# A nanobody against an APC4 WD40 domain-containing protein

The surface this nanobody covers is a patch of beta strands and adjoining loops, with hydrophobic side chains bordered by basic ones. It belongs to the anaphase-promoting complex subunit 4 WD40 domain-containing protein from rosids, of which the sequence here may be one domain. All structures and binding effects below were computed, and none was measured.

Target: MIVPKMSPPKAGHGWDVESVDWHPTKALLVSGGKDSLIKLWDAKSGRELCSIHGHKNVVLCVKWNQNGNWVLTASKDQIIKLYDIRAMKELQSFRGHQKDVTC

Starting nanobody: QVKLQESGGGLVQPGGSLRLSCASSVPISRFLRMGWYRQAPGKQRELVAGIIIADLTDYADSVKGRFTISRDDAKNTVFLQMNSLTTEDTAVYYCNARQGFSSSDPAYWGQGTQVTVSS

Predicted starting complex, target first:
């Protein structure tokens, strides 16, 4: 079976994608969607690299910091999380307002 | 089935250089992160350097500026260039590969290669 190259964020979440952000310097994408997942993607191949099960509700926004080592995520679960992607771990969790998350 | 094979260790004088290689039996593009750990006699295994796909890198403070991790997907190999070596760098160096972000995702280790820095 020939599997066409998939559009990374839409194909991988199974539900609507709410937020996507390009890494500032690398061919790397982060996405969040209605399936409550955060996903990393190889932008060159379109391949999903991993899923992060960090939230209990829609992931409304994902964003890289300026140097690209961290990802900020915000969700309808009223939680904001900071991930260190290089170390592959959650650094902090904050309780935020649902509508204070905008991309 | 996944096998990681380190090479390039040996005896070197202080101030010298070595380049370690970790060859994978499968494409390294399958792994989210690869890295090097080391263990000196009587000490705990510690992170030396890591590399995520798309070339995001991370280094222990003790090796920054002296060591460089890199990857070559065509050769299925990850490298550690070690410069300005000191006796404190003496250890067995292990290659590690992690398939995903979660601790429950598969991780693999090589058997290690000895690096000895002595005058």
């Amino acid at each position: 079976m020939i599997v066409p190259k998939m559009s990374p964020p839409k194909a991988g979440h199974g539900w609507d994608v709410e937020s996507v952000d390009w890494h500032p310097t690398k061919a790397l994408l982060v996405s969040g969607g209605k399936d409550s997942l955060i996903k990393l993607w190889d932008a060159k191949s379109g391949r999903e690299l991993c899923s992060i099960h960090g939230h209990k509700n829609v992931v409304l926004c994902v964003k890289w910091n300026q140097n690209g080592n961290w990802v900020l995520t915000a969700s309808k679960d009223q939680i904001i999380k900071l991930y260190d992607i290089r170390a592959m771990k959650e650094l902090q969790s904050f309780r935020g307002h649902q509508k204070d998350v905008t991309c | 089935q996944v096998k990681l094979q380190e090479s390039g260790g040996g005896l070197v004088q202080p101030g010298g250089s070595l380049r370690l290689s970790c060859a994978s039996s499968v494409p390294i593009s399958r792994f989210l992160r690869m890295g090097w750990y080391r263990q000196a006699p009587g000490k705990q295994r510690e992170l030396v350097a890591g590399i995520i796909i798309a070339d995001l890198t991370d280094y222990a403070d003790s090796v920054k500026g002296r060591f460089t991790i890199s990857r070559d997907d065509a050769k299925n190999t990850v490298f550690l260039q070690m410069n300005s070596l000191t006796t404190e760098d003496t250890a067995v160096y292990y290659c590690n590969a992690r398939q995903g972000f979660s601790s429950s995702d598969p991780a693999y280790w090589g058997q290690g290669t000895q690096v000895t820095v002595s005058s």

Numbering runs sequentially along each chain, without an antibody scheme. At the start, CDR1 and CDR3 met around the target's Cys50 and Met88, while CDR2 lay along its Leu49, Ile85 and Arg86. Every edit was to the nanobody, and each mutant was compared with the template, the best design up to that point.

## Ser29Val + Asp58Trp + Gly100Arg + Phe101Tyr

Ser29 made a backbone hydrogen bond to target Arg47, Asp58 lay against target Arg86, and Gly100 grazed target Met88. Phe101 sat among the target's Cys50, Ile52, Tyr83, Met88 and Lys89.

This mutant was predicted to bind far worse than the template and was dropped. It could not be placed reliably. A hydroxyl in hydrophobic surroundings or a lost glycine might have hurt, but no single edit could be blamed.

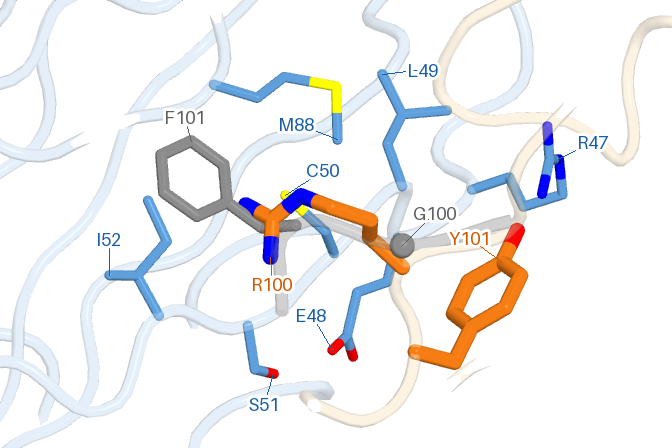
Phe101Tyr and Gly100Arg laid onto the earlier pose near target Cys50, Ile52 and Met88, with old side chains gray, new ones orange and target residues blue. These views use one predicted model apiece and draw its polar contacts as dashes; the text goes by what most predictions agree on, which may be fewer bonds.

## Arg98Ile

Arg98, in CDR3, rested against target Met88. When isoleucine was modelled there, the complex was destabilized, so arginine stayed. No dependable pose emerged. Perhaps the short, branched side chain could not replace arginine's long stem.

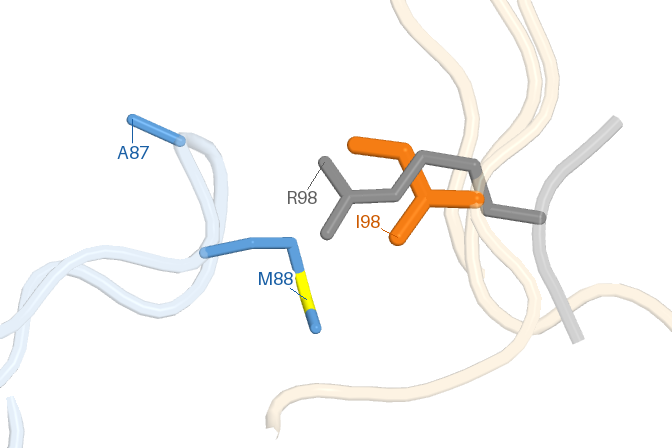
Arg98Ile beside target Ala87 and Met88.

## Leu32Trp

Leu32, in CDR1, touched target Cys50 and Met88. For the tryptophan mutant, predicted binding was about the same, and leucine was retained.

The indole also reached the target's Leu40, Leu49 and Ile85 and hydrogen-bonded to the Ile85 backbone, while nanobody Ala54 and Leu56 picked up target Leu28 and Lys26, respectively. The contacts did not explain why this brought no gain.

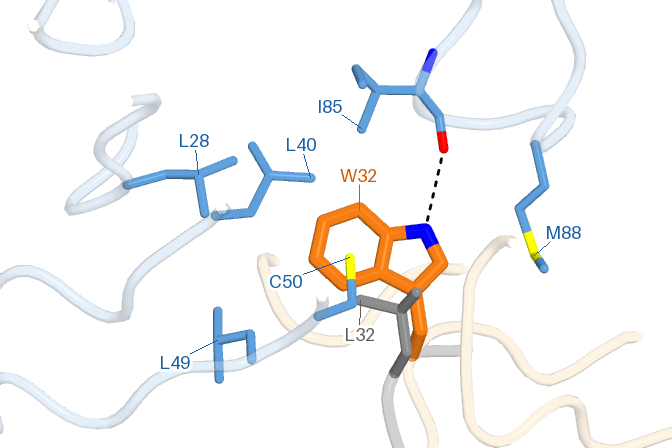
Leu32Trp among target Leu40, Leu49, Cys50, Ile85 and Met88.

## Phe101Trp

Phe101, in CDR3, occupied the site lined by target Cys50, Ile52, Tyr83, Met88 and Lys89. The tryptophan mutant was flagged as probably tighter and became the template.

Trp101 kept those partners and added target Ile85, which nanobody Leu56 now touched too. The larger ring likely filled this mostly hydrophobic site more completely.

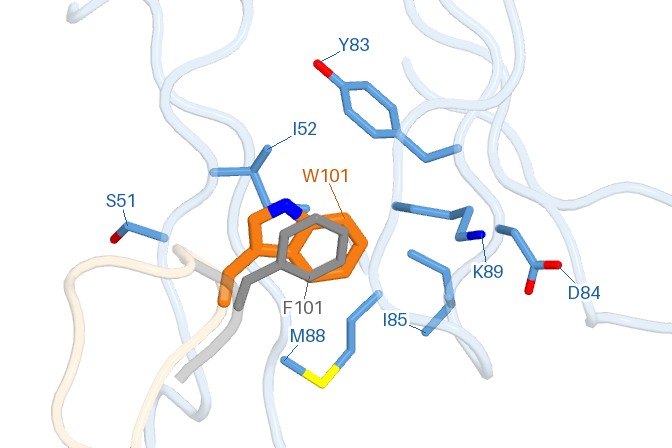
Phe101Trp with target Ile52, Tyr83, Ile85, Met88 and Lys89.

## Ser102Glu

Ser102, next along CDR3, had no consistent target partner. Applied to the template, glutamate was roughly neutral for predicted binding and was not adopted. It hydrogen-bonded to the backbone of target His53, but such a bond may only have replaced one to water.

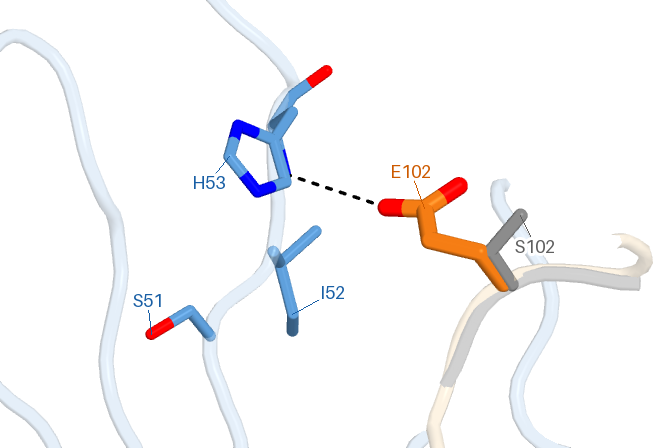
Ser102Glu near target Ser51, Ile52 and His53.

## Trp101Leu

Trp101 spanned the target's Cys50, Ile52, Tyr83, Ile85, Met88 and Lys89. The nanobody carrying leucine fell far short of the template in predicted binding and was discarded.

Its placement was uncertain. Hydrophobicity alone was apparently insufficient, and the site probably needed a broad, flat ring.

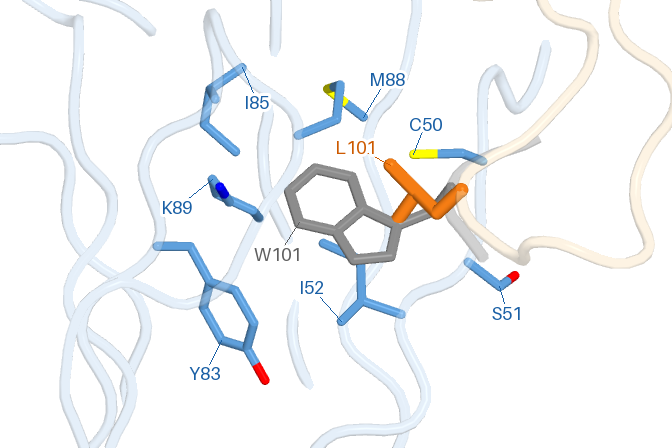
Trp101Leu with target Cys50, Ile52, Tyr83 and Met88.

## Asp58Glu

Asp58, in CDR2, lay against target Arg86. When glutamate was modelled, the complex was essentially unaffected, so aspartate remained. Glu58 met the same arginine, suggesting that either length of acid suited this basic neighbour.

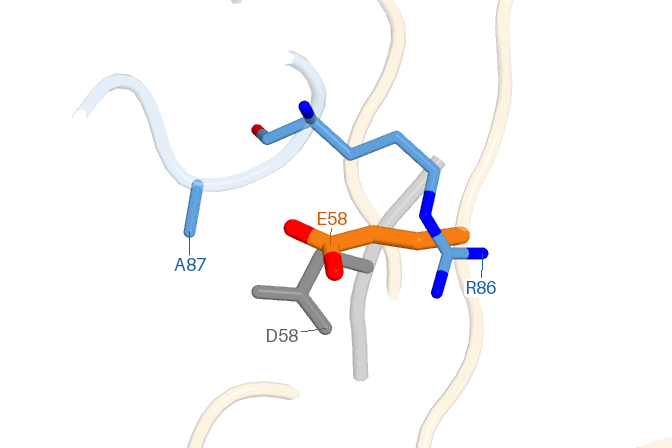
Asp58Glu beside target Arg86 and Ala87.

## Arg33Leu + Ile52Val + Ile53Gly + Leu56Val

Arg33 hydrogen-bonded to the backbone of target Arg86 and leaned on target Met88. In CDR2, Ile52 touched target Ile85, Ile53 touched target Leu49, and Leu56 touched target Ile85 and Arg86.

For this mutant, predicted binding was far weaker, and the template stood. No trustworthy pose was found. Losing a hydrogen-bond donor while shrinking the CDR2 side chains plausibly removed too much support, though the effects could not be separated.

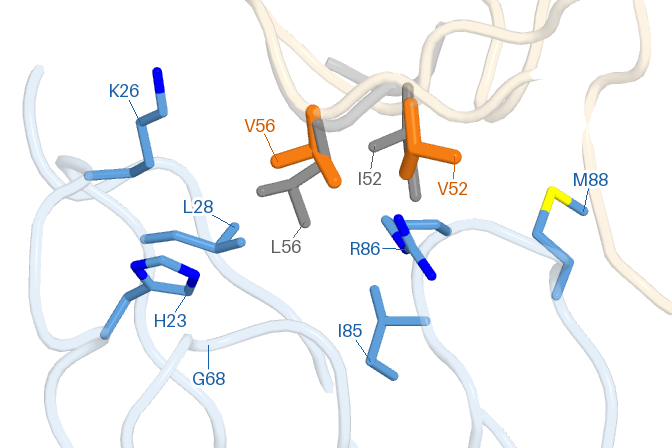
Leu56Val and Ile52Val laid onto the earlier pose near target Leu28, Ile85 and Arg86.

## Arg33Lys

Arg33, in CDR1, bridged the target's Arg86 backbone and Met88. The lysine mutant was flagged as a probably tighter binder and became the template.

Lys33 kept both interactions, so the contacts did not account for the gain. Its smaller charged tip may simply have fitted better.

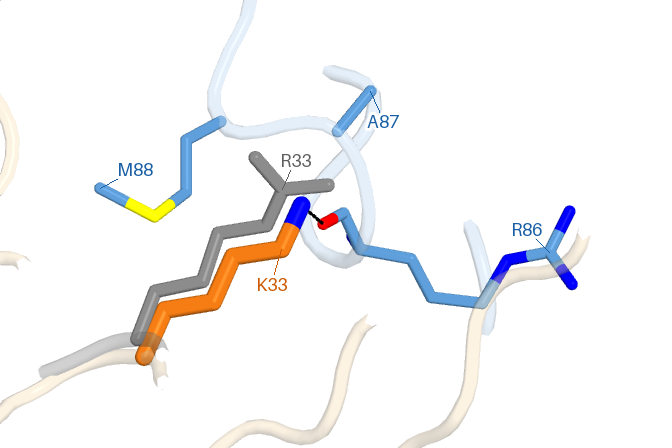
Arg33Lys with target Arg86, Ala87 and Met88.

## Lys33Trp + Ile53Val + Leu56Gln + Thr57Tyr

Lys33 held the target's Arg86 backbone and Met88, and Ile53 met target Leu49. Leu56 touched target Ile85 and Arg86, while Thr57 made a backbone hydrogen bond to that arginine.

Together, these edits strongly disfavored predicted binding and were dropped. The complex could not be modelled with confidence. New rings may have crowded the target's Arg86 loop, but no edit was tested alone.

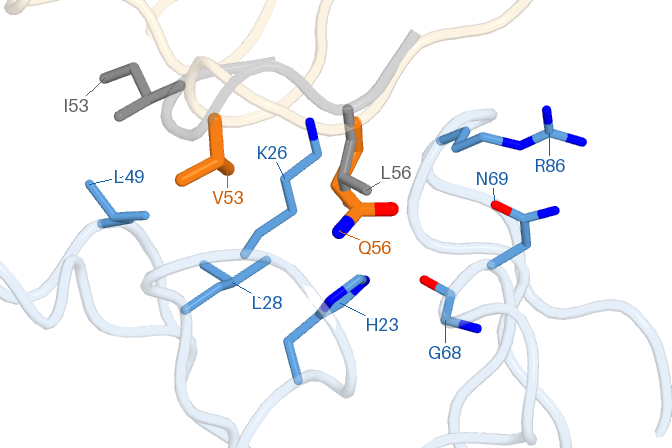
Leu56Gln and Ile53Val laid onto the earlier pose near target Lys26, Leu28, Leu49 and Arg86.

## Ser29Thr + Ile52Leu + Ala54Ile + Ser102Glu

Ser29 had its backbone bond to target Arg47. Nanobody Ile52 touched target Ile85 and Arg86, Ala54 touched target Leu28, and Ser102 had no steady partner.

The mutant outperformed the template in predicted binding and replaced it. Thr29 kept the bond, Leu52 retained only target Arg86, and Ile54 reached both target Leu28 and Leu49. Glu102 lay against target His53 and bonded to its backbone, and Leu56 gained target Lys26. Better hydrophobic coverage by Ile54 was a plausible contributor, but the credit belonged to the set; Ser102Glu alone had been neutral earlier.

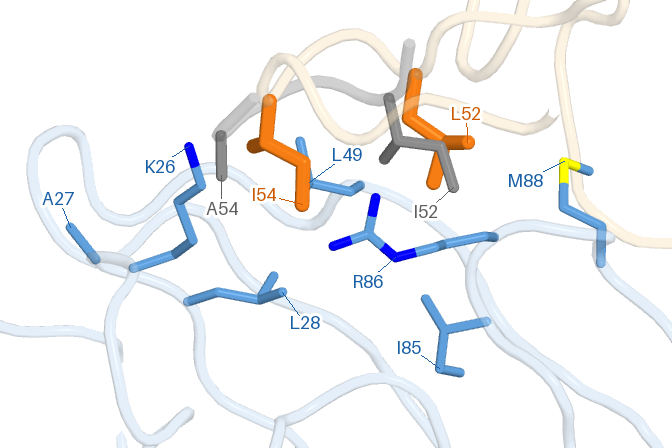
Ala54Ile and Ile52Leu near target Leu28, Leu49, Ile85 and Arg86.

## Gln99Thr

Gln99, in CDR3, made no lasting target contact. Modelling threonine left the complex about as stable, and glutamine stayed. Thr99 found no partner either, which probably explained the indifference.

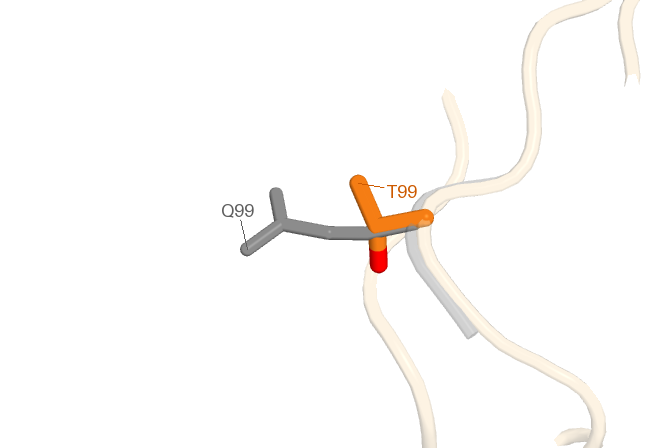
Gln99Thr, with no target residue close enough to be drawn.

## Asp55Gly

Asp55, in CDR2, only brushed target Lys26. The glycine mutant was predicted to bind much the same and was not kept. The contact remained marginal, suggesting that the opposing charges had contributed little.

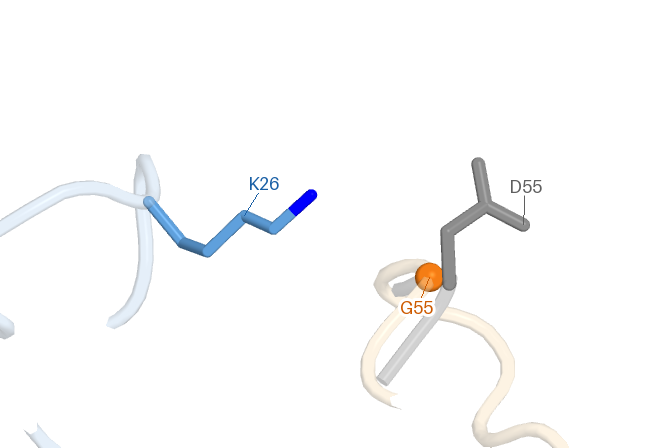
Asp55Gly beside target Lys26.

## Ala107Ser

Ala107, late in CDR3, had no regular contact with the target. Serine was flagged as probably indistinguishable in binding, so the template stood. The added hydroxyl apparently lay too far away to matter.

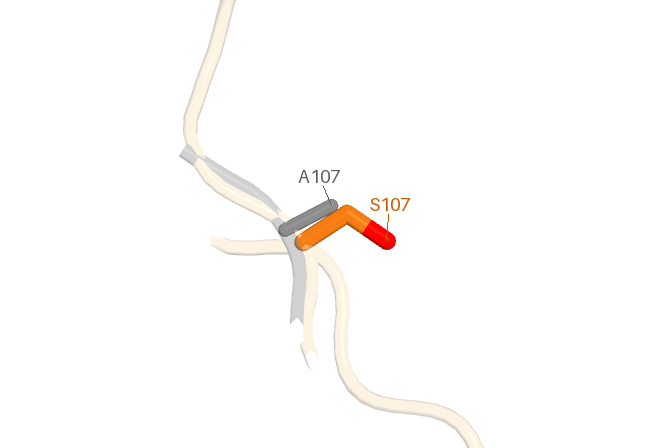
Ala107Ser, with no target residue near enough to show.

## Thr29Ser + Lys33Arg + Ile54Ala + Glu102Asp

Thr29 bonded to target Arg47, and Lys33 engaged target Arg86 and Met88. Ile54 covered target Leu28 and Leu49, while Glu102 held target His53.

Applied together, the edits disfavored predicted binding and were set aside. Ser29 and Asp102 only grazed their partners, and Ala54 lost target Leu49. Arg33 kept its contacts, although arginine had already fared worse than lysine there. Nanobody Asp58 gained a salt bridge to target Arg86, which seemingly could not offset the rest.

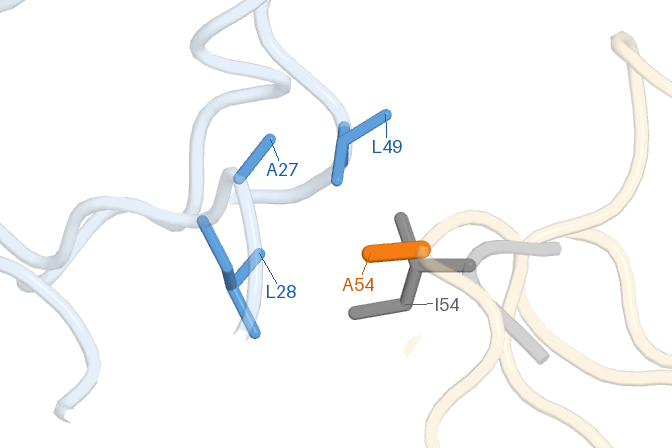
Ile54Ala with target Ala27, Leu28 and Leu49.

## Trp101Arg

Trp101 still sat among target Cys50, Ile52, Tyr83, Ile85, Met88 and Lys89. The nanobody carrying arginine was predicted to bind far worse, and tryptophan stayed.

No reliable pose remained. The edit removed the ring and would have put a positive charge among hydrophobic side chains near target Lys89, both likely costly.

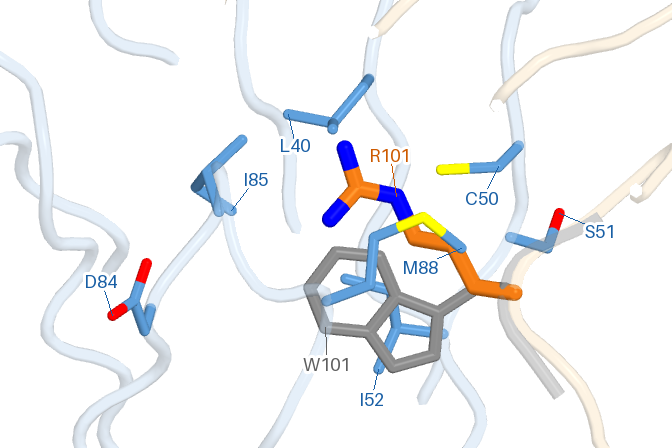
Trp101Arg laid onto the earlier pose near target Cys50, Ile52, Ile85 and Met88.

## Leu56Tyr

Leu56, in CDR2, lay against target Lys26 and Arg86. When tyrosine was modelled, the complex was greatly destabilized, so leucine was retained.

The pose shifted, and Tyr56 kept only target Arg86. Nanobody Leu52 gained target Met88, but Thr29 and Lys33 lost their hydrogen bonds and Leu32 left target Cys50. The rigid ring probably did not fit, displacing CDR1 as the nanobody moved.

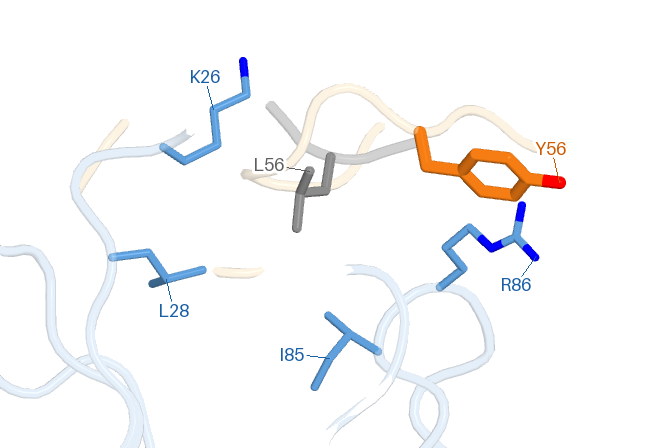
Leu56Tyr among target Lys26, Leu28, Ile85 and Arg86.

## Thr29Ser + Ile54Ala + Trp101Phe + Glu102Ser

Thr29 bonded to target Arg47, Ile54 met target Leu28 and Leu49, Trp101 filled the site beside target Tyr83, and Glu102 held target His53.

For this mutant, predicted binding was weaker, and it was dropped. Ser29 kept its bond, but Ala54 lost target Leu49 and Ser102 lost target His53. Contact with target Lys26 passed from Leu56 to a backbone bond from Asp55. Phe101 touched all of tryptophan's partners, including target Ile85, so tryptophan's earlier advantage probably lay in fuller packing rather than in that contact.

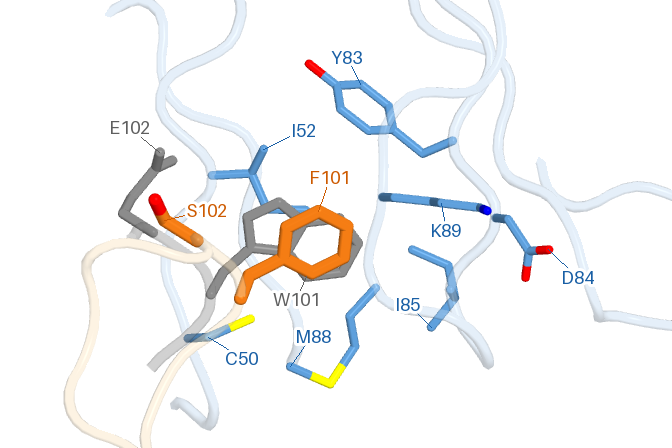
Trp101Phe and Glu102Ser near target Cys50, Ile52, Tyr83 and Met88.

## Ile54Leu

Ile54 covered target Leu28 and Leu49. Leucine was flagged as probably equivalent in binding and was not adopted.

Leu54 kept target Leu28, exchanged target Leu49 for Asp42, and made a backbone hydrogen bond to target Lys26. Nanobody Leu52 regained target Ile85. These changes appeared to balance out.

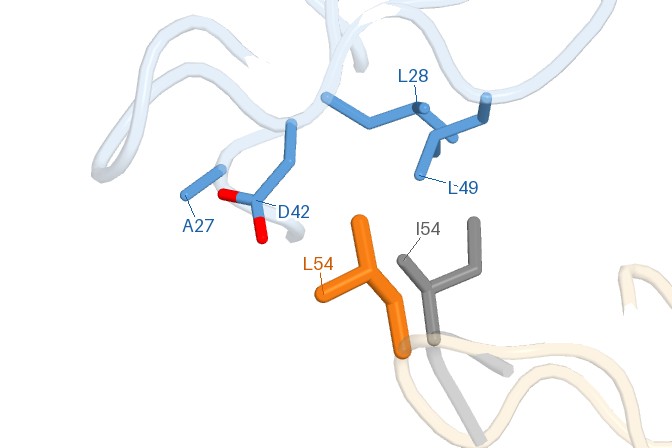
Ile54Leu with target Leu28, Asp42 and Leu49.

## The final design

The best design carried Ser29Thr + Arg33Lys + Ile52Leu + Ala54Ile + Phe101Trp + Ser102Glu. It was predicted to bind far better than the starting nanobody, with a confidently modelled interface.

Final nanobody: QVKLQESGGGLVQPGGSLRLSCASSVPITRFLKMGWYRQAPGKQRELVAGILIIDLTDYADSVKGRFTISRDDAKNTVFLQMNSLTTEDTAVYYCNARQGWESSDPAYWGQGTQVTVSS

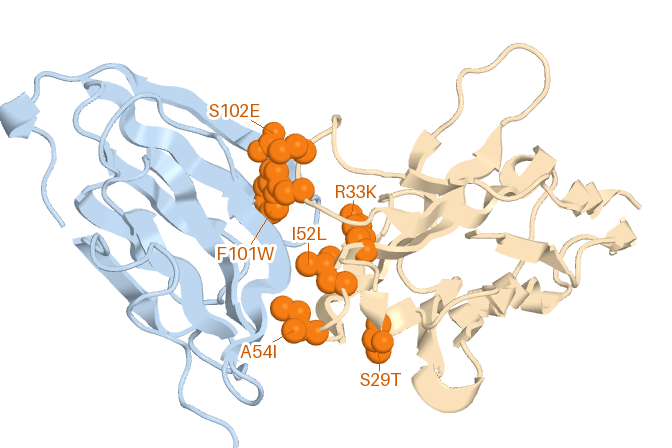
The whole final complex, with the target pale blue, the nanobody pale orange and side chains that differ from the start as orange spheres.

## What this target wants

The predictions favored a large aromatic at nanobody position 101, preferably tryptophan, in the site formed by target Cys50, Ile52, Tyr83, Ile85, Met88 and Lys89. Around target Met88, they favored lysine at 33, bonded to the target's Arg86 backbone, and arginine over isoleucine at 98. Leucine or tryptophan served at 32.

In CDR2, the favored design laid aliphatic side chains at 52, 53, 54 and 56 across target Lys26, Leu28, Leu49 and Arg86, with isoleucine or leucine acceptable at 54. Thr57 and either acid at 58 also met target Arg86. Thr29 and Glu102 bonded to target Arg47 and His53, though neither was shown to help alone. The edits tried at 55, 99 and 107 hardly mattered.

The models argued against leucine or arginine at 101, tyrosine at 56, and combinations that stripped bulk from CDR2 while replacing the basic residue at 33. Extra contacts did not by themselves ensure better predicted binding.